Our target is a bacterial DUF1330 domain-containing protein.

Target sequence: MAAYVMGRVTITDGSWVEDYIPKVQAQVESYGGRYLARNTEIEKLEGSDELPNVAVILEFPSLERAREWYHSAEYQPLLKARQAGSIGNLILLEGL

Starting nanobody, numbered sequentially rather than by an antibody scheme: EVQLVESGGGLVQAGGSLRLSCVASGINVSLHLLAWYRQPPGNERDWVATIVKDNTFYADSVKGRFTVSRDNAKNTLYLQMNSLEPEDTATYYCWDANYDIWGQGTLVTVSS

Backbone model:
Amino acid sequence: MAAYVMGRVTITDGSWVEDYIPKVQAQVESYGGRYLARNTEIEKLEGSDELPNVAVILEFPSLERAREWYHSAEYQPLLKARQAGSIGNLILLEGL
Amino acid sequence: EVQLVESGGGLVQAGGSLRLSCVASGINVSLHLLAWYRQPPGNERDWVATIVKDNTFYADSVKGRFTVSRDNAKNTLYLQMNSLEPEDTATYYCWDANYDIWGQGTLVTVSS
Repeated sequence: MAAYVMGRVTITDGSWVEDYIPKVQAQVESYGGRYLARNTEIEKLEGSDELPNVAVILEFPSLERAREWYHSAEYQPLLKARQAGSIGNLILLEGL
Repeated sequence: EVQLVESGGGLVQAGGSLRLSCVASGINVSLHLLAWYRQPPGNERDWVATIVKDNTFYADSVKGRFTVSRDNAKNTLYLQMNSLEPEDTATYYCWDANYDIWGQGTLVTVSS
């Protein structure tokens, strides 16, 4: 069953982004995953919450593979950079 | 087909001002994350400023002196550089994060 990481990210510091993007893409691919979306063009269809300035959707072959990437030693420095330079909400869910 | 082209660099005296332009073609950058970077001679490329939607961010070394802005009608990113110092001497690049593409750069030289 495929699994999905959905992220709502509001960038608060731009200095980390250029390094982050290609490295995370390569890591995600090495775990059998891929980006389905990474975009700053975000339309509010409903709701009162402020929109993020970036939205992402990652696909992984399983919940286990997604967890392994997210908790991996190689992701941790990039995770810390993202957390220092943004306000993020990330969720993981299994597909149908 | 997708290009970013910087212009507006040149020689300027310390304390002076310049405005750099970055014109995008082949893409609409109105909502993209765009940034300015600079590479001083013989050094690594440093982050200068970022714009995403209505939010702007600056490196500490340029805050209060540089302003990043965007003209969506012209599909153009700007960097207004005021109170220039010799340490601002560098090749300035624009970057589109959504496409991960760079311009070819424009040289700024600040003489003392």

Every structure and every effect on binding here is a computed prediction, not a measurement.

## Step 1: Asn98 to Glu

With Asn98 to Glu, in CDR3, the binder is predicted to grip the target worse than the starting design. Asn98 hydrogen-bonds to the target's Thr40, while glutamate makes only a backbone hydrogen bond to the target's Arg38. That seems a poor exchange, and the starting design remains the running best.

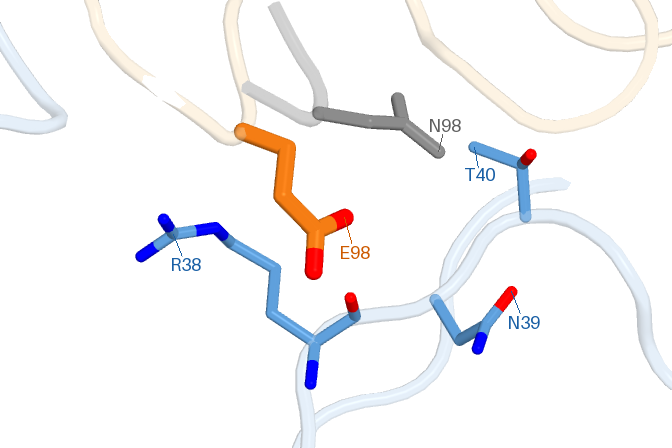
Asn98 to Glu, with the old side chain gray, the new one orange, and target Arg38, Asn39 and Thr40 blue. The close-ups each come from a single predicted structure, whose polar contacts are dashed; the text follows the consensus of the predictions, so the two can differ.

## Step 2: Asn55 to Lys

According to the prediction, the Asn55 to Lys variant binds worse than the running best. Either side chain at this CDR2 position only grazes the target's Asn53, and the binder's Arg45 even gains a salt bridge to target Glu18. The contacts don't explain this loss.

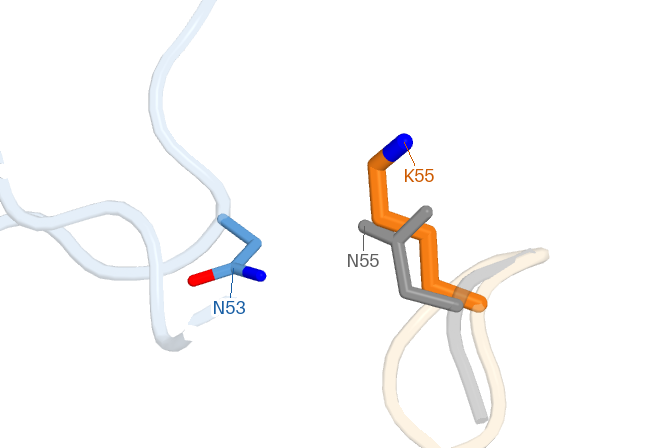
Asn55 to Lys beside target Asn53.

## Step 3: Thr50 to Arg

It seems that Thr50 to Arg, in CDR2, is very unfavorable to predicted binding. Threonine rests against the target's Gly14, and with arginine the binder can't be placed reliably. Glycine allows a close approach, so perhaps a long, charged side chain has no room here.

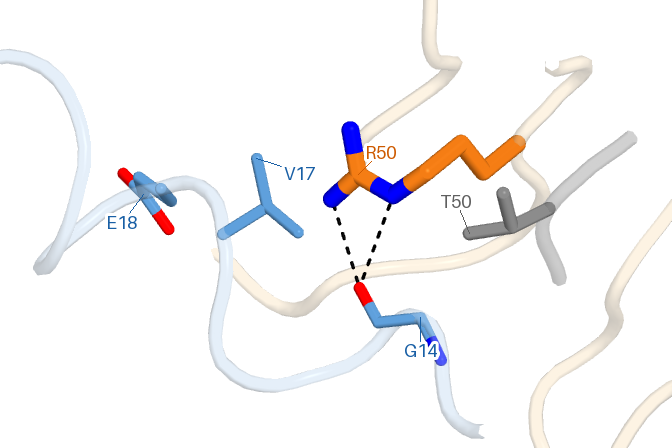
Thr50 to Arg near target Gly14, Val17 and Glu18.

## Step 4: Asp100 to Glu

The modeled complex suggests that Asp100 to Glu, in CDR3, tightens binding. Aspartate merely brushes the target's Pro22. Glutamate lies against target Ile21 and forms a salt bridge with Arg38, probably because its extra methylene carries the same charge farther. The binder's Ala97 and Asn98 also gain backbone hydrogen bonds to that arginine. We carry Glu100 forward.

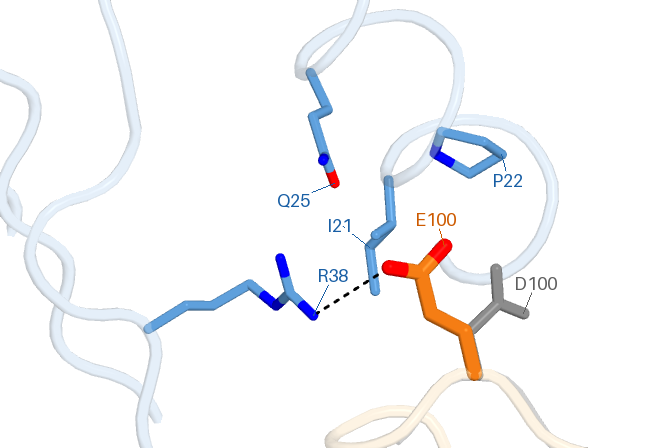
Asp100 to Glu among target Ile21, Pro22, Gln25 and Arg38.

## Step 5: Asn98 to Gly

After Asn98 to Gly, the binder is expected to show a large loss in affinity. The hydrogen bond to target Thr40 disappears, as do the backbone bonds from binder positions 97 and 98 to target Arg38. Glycine's flexibility may unsettle the loop, so removing a side chain can cost backbone contacts too.

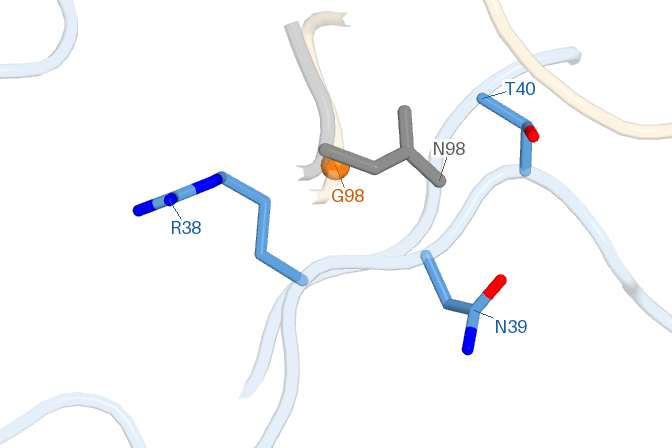
Asn98 to Gly beside target Arg38, Asn39 and Thr40.

## Step 6: Asn98 to Leu

With Asn98 to Leu, the modeled grip is far worse. Leucine keeps the backbone bond to target Arg38 and leans on that residue, but its side chain can't hydrogen-bond to Thr40. The binder's Ala97 also loses its bond to target Arg38. A new hydrogen bond from binder Asn55 to target Asn53 apparently can't compensate.

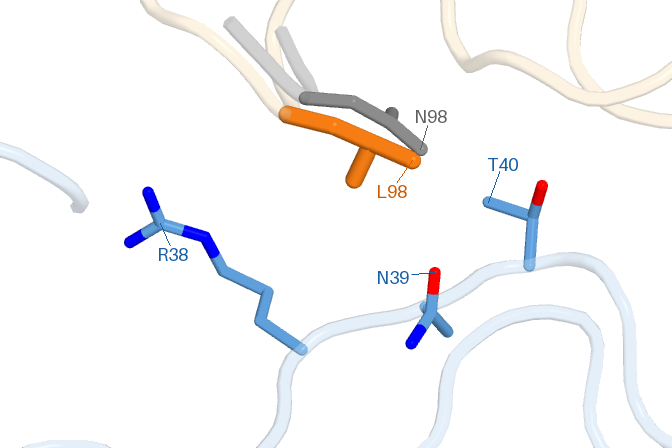
Asn98 to Leu beside target Arg38, Asn39 and Thr40.

## Step 7: Val52 to Ile and Asn98 to Arg

According to the prediction, the variant with Val52 to Ile and Asn98 to Arg binds about as well as the running best. In CDR2, isoleucine keeps valine's contacts with target Thr40 and Asn53 and adds Ile11. Arginine hydrogen-bonds to target Asn39 instead of Thr40. Meanwhile, binder Lys53 and Phe57 lose their packing against target Asn53 and Ile11, respectively. Gains and losses may cancel, and neither replacement is kept.

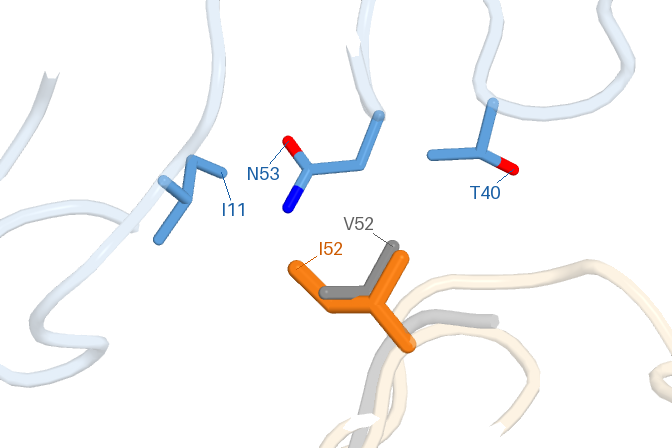
Val52 to Ile among target Ile11, Thr40 and Asn53.

## Step 8: Asn98 to Asp

Asn98 to Asp, placed in the running best, seems strongly unfavorable to computed binding. The backbone bond to target Arg38 survives, but the bond to Thr40 goes, and binder Thr50 leaves target Gly14. Aspartate has nearly asparagine's shape, which suggests that the amide's neutrality, or its ability to donate a hydrogen bond, matters.

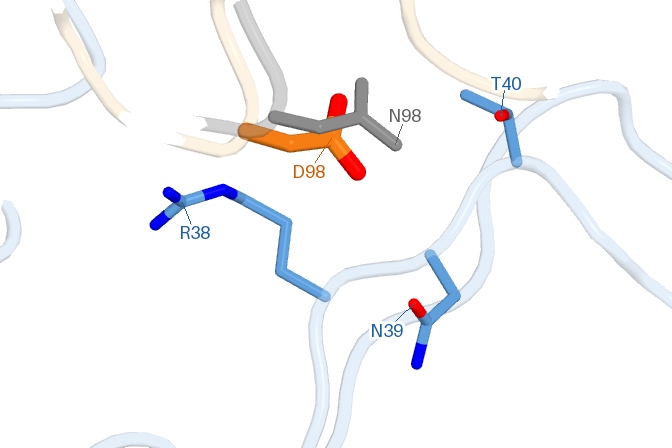
Asn98 to Asp beside target Arg38, Asn39 and Thr40.

## Step 9: Thr50 to Ser and Asn98 to Asp

Modeling suggests that Thr50 to Ser with Asn98 to Asp greatly loosens binding. The old residues contact target Gly14, Arg38 and Thr40, but the variant yields no dependable arrangement to compare. Aspartate alone already does badly, so we can't tell what serine contributes.

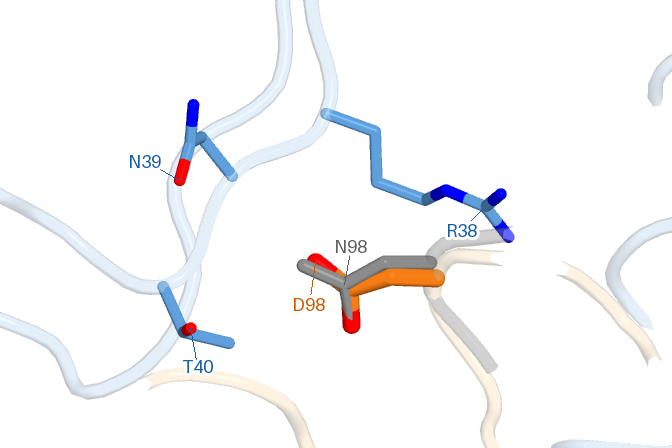
The Asn98 to Asp replacement from this pair, near target Arg38, Asn39 and Thr40.

## Step 10: Lys53 to Met and Asn98 to Gly

After Lys53 to Met and Asn98 to Gly, predicted affinity falls steeply. Lys53, in CDR2, hydrogen-bonds to the backbone of target Pro52, which methionine's side chain can't reproduce. The new complex is too uncertain to read, and glycine, costly by itself, could account for the fall.

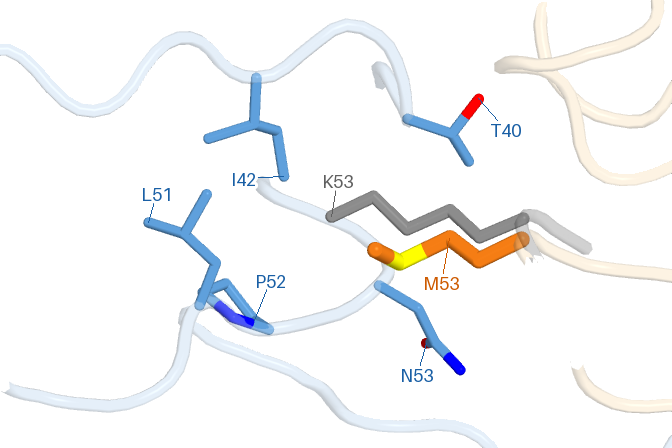
Lys53 to Met near target Thr40, Ile42, Pro52 and Asn53.

## Step 11: Leu33 to Gly

With Leu33 to Gly, in CDR1, the binder is predicted to grip far worse. Leucine only skims target Ile11, Val17 and Thr40, yet without it the binder finds no convincing position. Such light contacts hardly explain that, though leucine may support the binder's own loops.

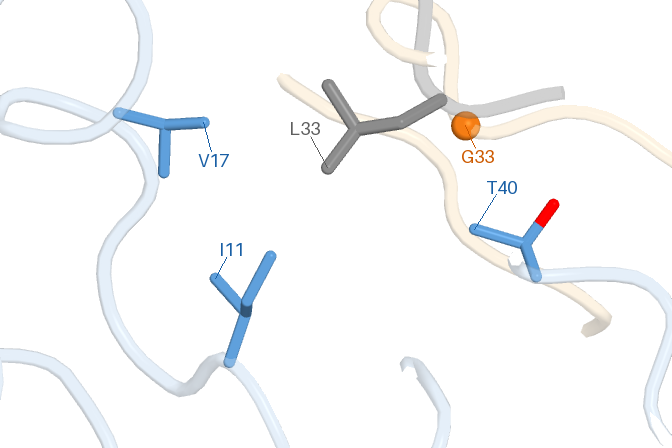
Leu33 to Gly near target Ile11, Val17 and Thr40.

## Step 12: Leu33 to Ser and Glu100 to Leu

The prediction has the variant with Leu33 to Ser and Glu100 to Leu binding much worse than the running best. The binder shifts on the target. Ser33 hydrogen-bonds to the backbone of target Ile11, while Leu100 meets target Val17, giving up Ile21 and the Arg38 salt bridge. The binder's Tyr37 also leaves target Glu18. With so much rearranged, we can't assign the loss to either replacement.

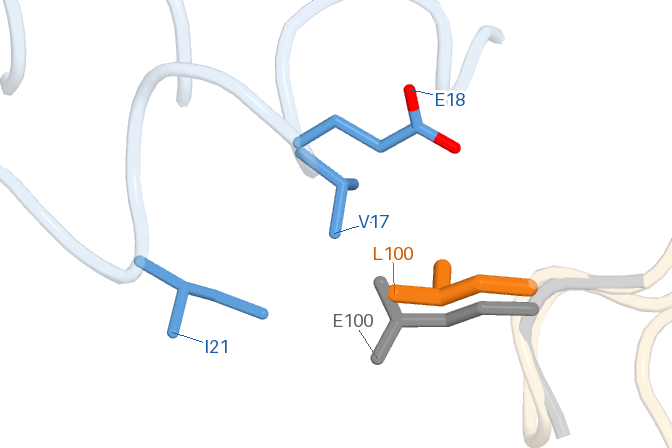
Glu100 to Leu near target Val17, Glu18 and Ile21, with the old binder laid onto the new pose.

## Step 13: Leu31 to Asn and His32 to Glu

Together, Leu31 to Asn and His32 to Glu, both in CDR1, seem very unfavorable to modeled binding. Asn31 keeps leucine's contacts and adds a hydrogen bond to target Glu41, while position 32 still just grazes target Thr40. However, binder Asn98 loses its bond to that threonine. This loss, or a new negative charge near the target's Glu41, may outweigh the gain.

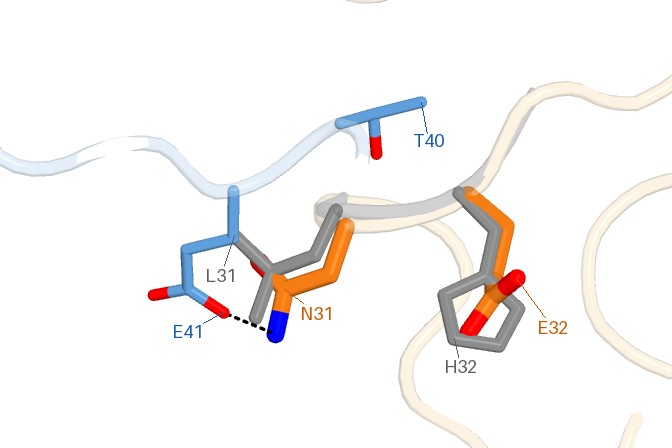
Leu31 to Asn and His32 to Glu beside target Thr40 and Glu41.

## Step 14: Lys53 to Gln and Asn55 to Ser

The modeled complex suggests that Lys53 to Gln with Asn55 to Ser tightens binding. Glutamine stays against target Asn53 and hydrogen-bonds to the backbone of Thr40 instead of Pro52. Serine makes no lasting contact. Elsewhere, binder His32 gains a hydrogen bond to target Glu41, though binder Val52 leaves target Thr40 and binder Asn98 loses its backbone bond to target Arg38. We can't divide the credit, and both replacements go forward.

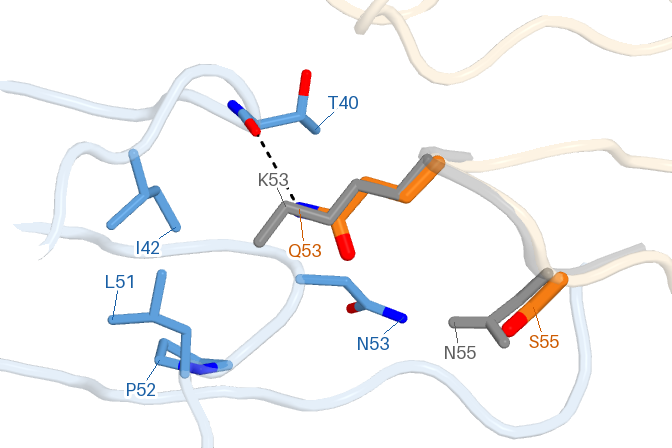
Lys53 to Gln and Asn55 to Ser near target Thr40, Pro52 and Asn53.

## Step 15: Thr50 to Val and Glu100 to His

After Thr50 to Val and Glu100 to His, computed affinity drops far below the running best. Valine sits against target Gly14, as threonine does. Histidine touches target Glu18 and Pro22 in place of Ile21 and Arg38, and binder His32 and Asn98 lose their hydrogen bonds to the target. The missing salt bridge is a plausible cause, though neither replacement is tested alone.

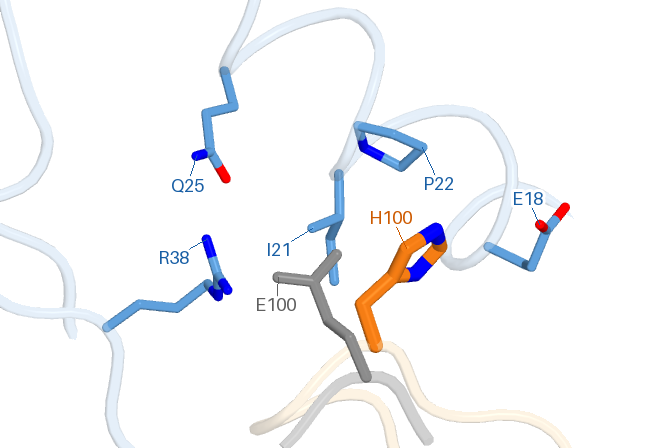
Glu100 to His among target Glu18, Ile21, Pro22 and Arg38.

## Step 16: Asn98 to Tyr

With Asn98 to Tyr, the predicted grip is much weaker. Tyrosine gives up the hydrogen bond to target Thr40 and scarcely reaches Arg38, while binder His32 parts from target Glu41. A bulky ring seems a poor substitute for the compact amide.

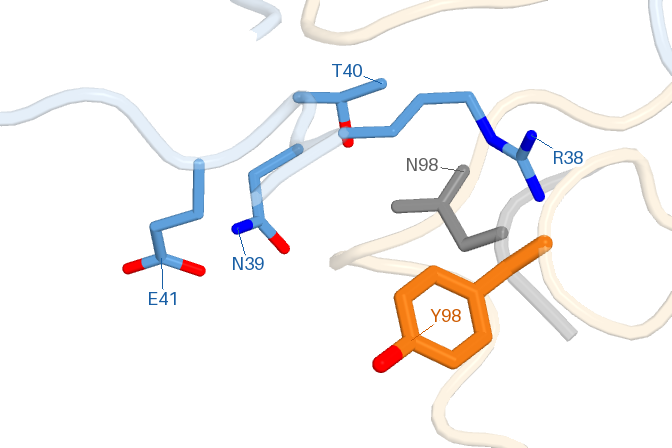
Asn98 to Tyr beside target Arg38, Asn39, Thr40 and Glu41.

## Step 17: Asn98 to Asp

According to the prediction, Asn98 to Asp, now alongside Gln53 and Ser55, binds worse than the running best. Aspartate exchanges the bond to target Thr40 for a backbone bond to Arg38, and binder His32 lets go of target Glu41. The penalty is milder than in step 8, but points the same way.

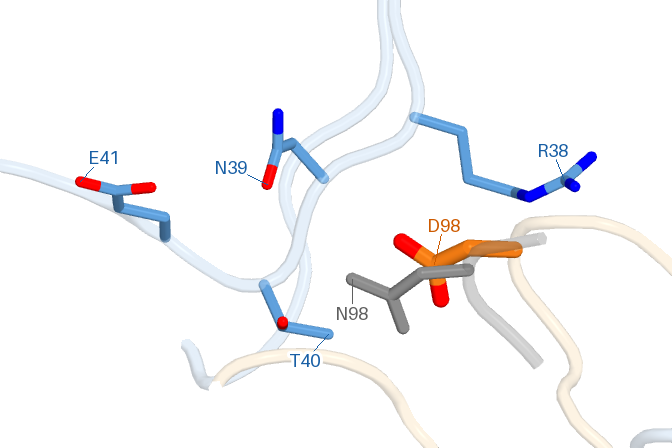
Asn98 to Asp beside target Arg38, Asn39, Thr40 and Glu41.

## Step 18: Phe57 to Leu

It seems that Phe57 to Leu, in CDR2, is favorable to predicted binding. Both side chains cover target Ile11, Thr12 and Asp13. Around them, binder Trp47 gains target Asp13 and binder Val52 regains target Thr40, although binder Thr50 leaves target Gly14. The smaller hydrophobic side chain may let its neighbors settle closer. We keep Leu57.

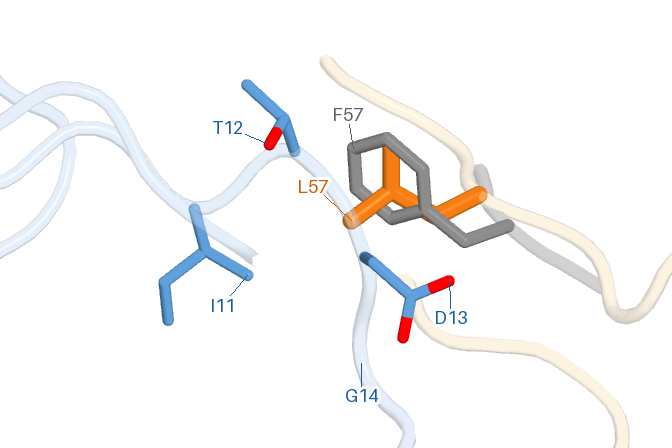
Phe57 to Leu against target Ile11, Thr12, Asp13 and Gly14.

## Step 19: Gln53 to Leu

The modeled complex suggests that Gln53 to Leu loosens binding. In the running best, glutamine hydrogen-bonds to the backbone of target Thr40 and Asn53. Leucine preserves only the packing against Asn53, so those polar bonds probably matter. Gln53 stays.

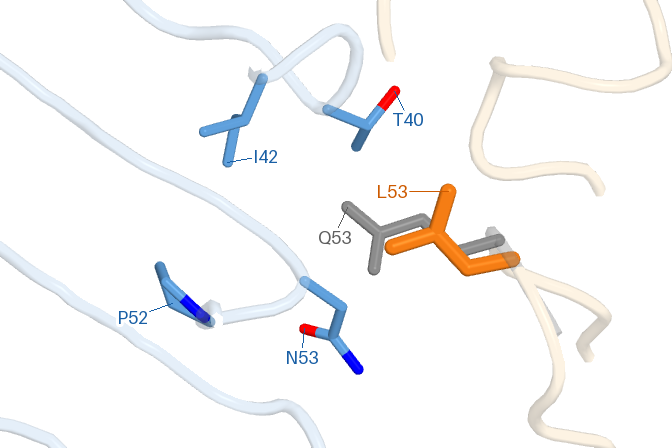
Gln53 to Leu near target Thr40, Ile42, Pro52 and Asn53.

## What this target wants

The overall best comes from step 18. It carries Lys53 to Gln, Asn55 to Ser, Phe57 to Leu and Asp100 to Glu, has a confidently modeled interface, and is predicted to bind far better than the starting design.

Final sequence: EVQLVESGGGLVQAGGSLRLSCVASGINVSLHLLAWYRQPPGNERDWVATIVQDSTLYADSVKGRFTVSRDNAKNTLYLQMNSLEPEDTATYYCWDANYEIWGQGTLVTVSS

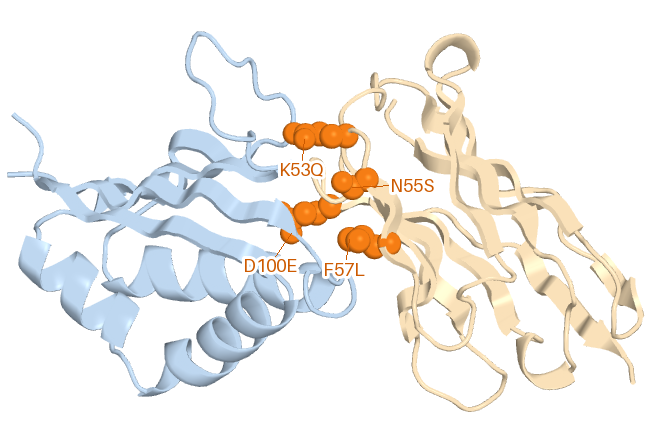
The final complex, with the target pale blue, the binder pale orange and the changed side chains as orange spheres.

The predictions favor precise polar contacts around the target's Arg38 and Thr40. In the binder, that means glutamate at 100, long enough for the salt bridge, asparagine at 98 for its hydrogen bond, and glutamine at 53 to engage the target's backbone. The binder's Leu31 and Ala97 add backbone bonds.

They also favor hydrophobic packing alongside. Binder Leu57 and Trp47 cover the target from Ile11 to Ser15, and binder Val52 meets target Thr40 and Asn53. The binder's aromatic Tyr37, Trp95 and Trp102 gather at the target helix around Glu18, though none of these three is varied here.

The predictions argue against arginine at binder position 50, glycine at 33, leucine at 53 and lysine at 55. Above all, they favor keeping Asn98: every lone replacement there does worse, and only arginine, paired with Ile52 and making a hydrogen bond of its own, draws level.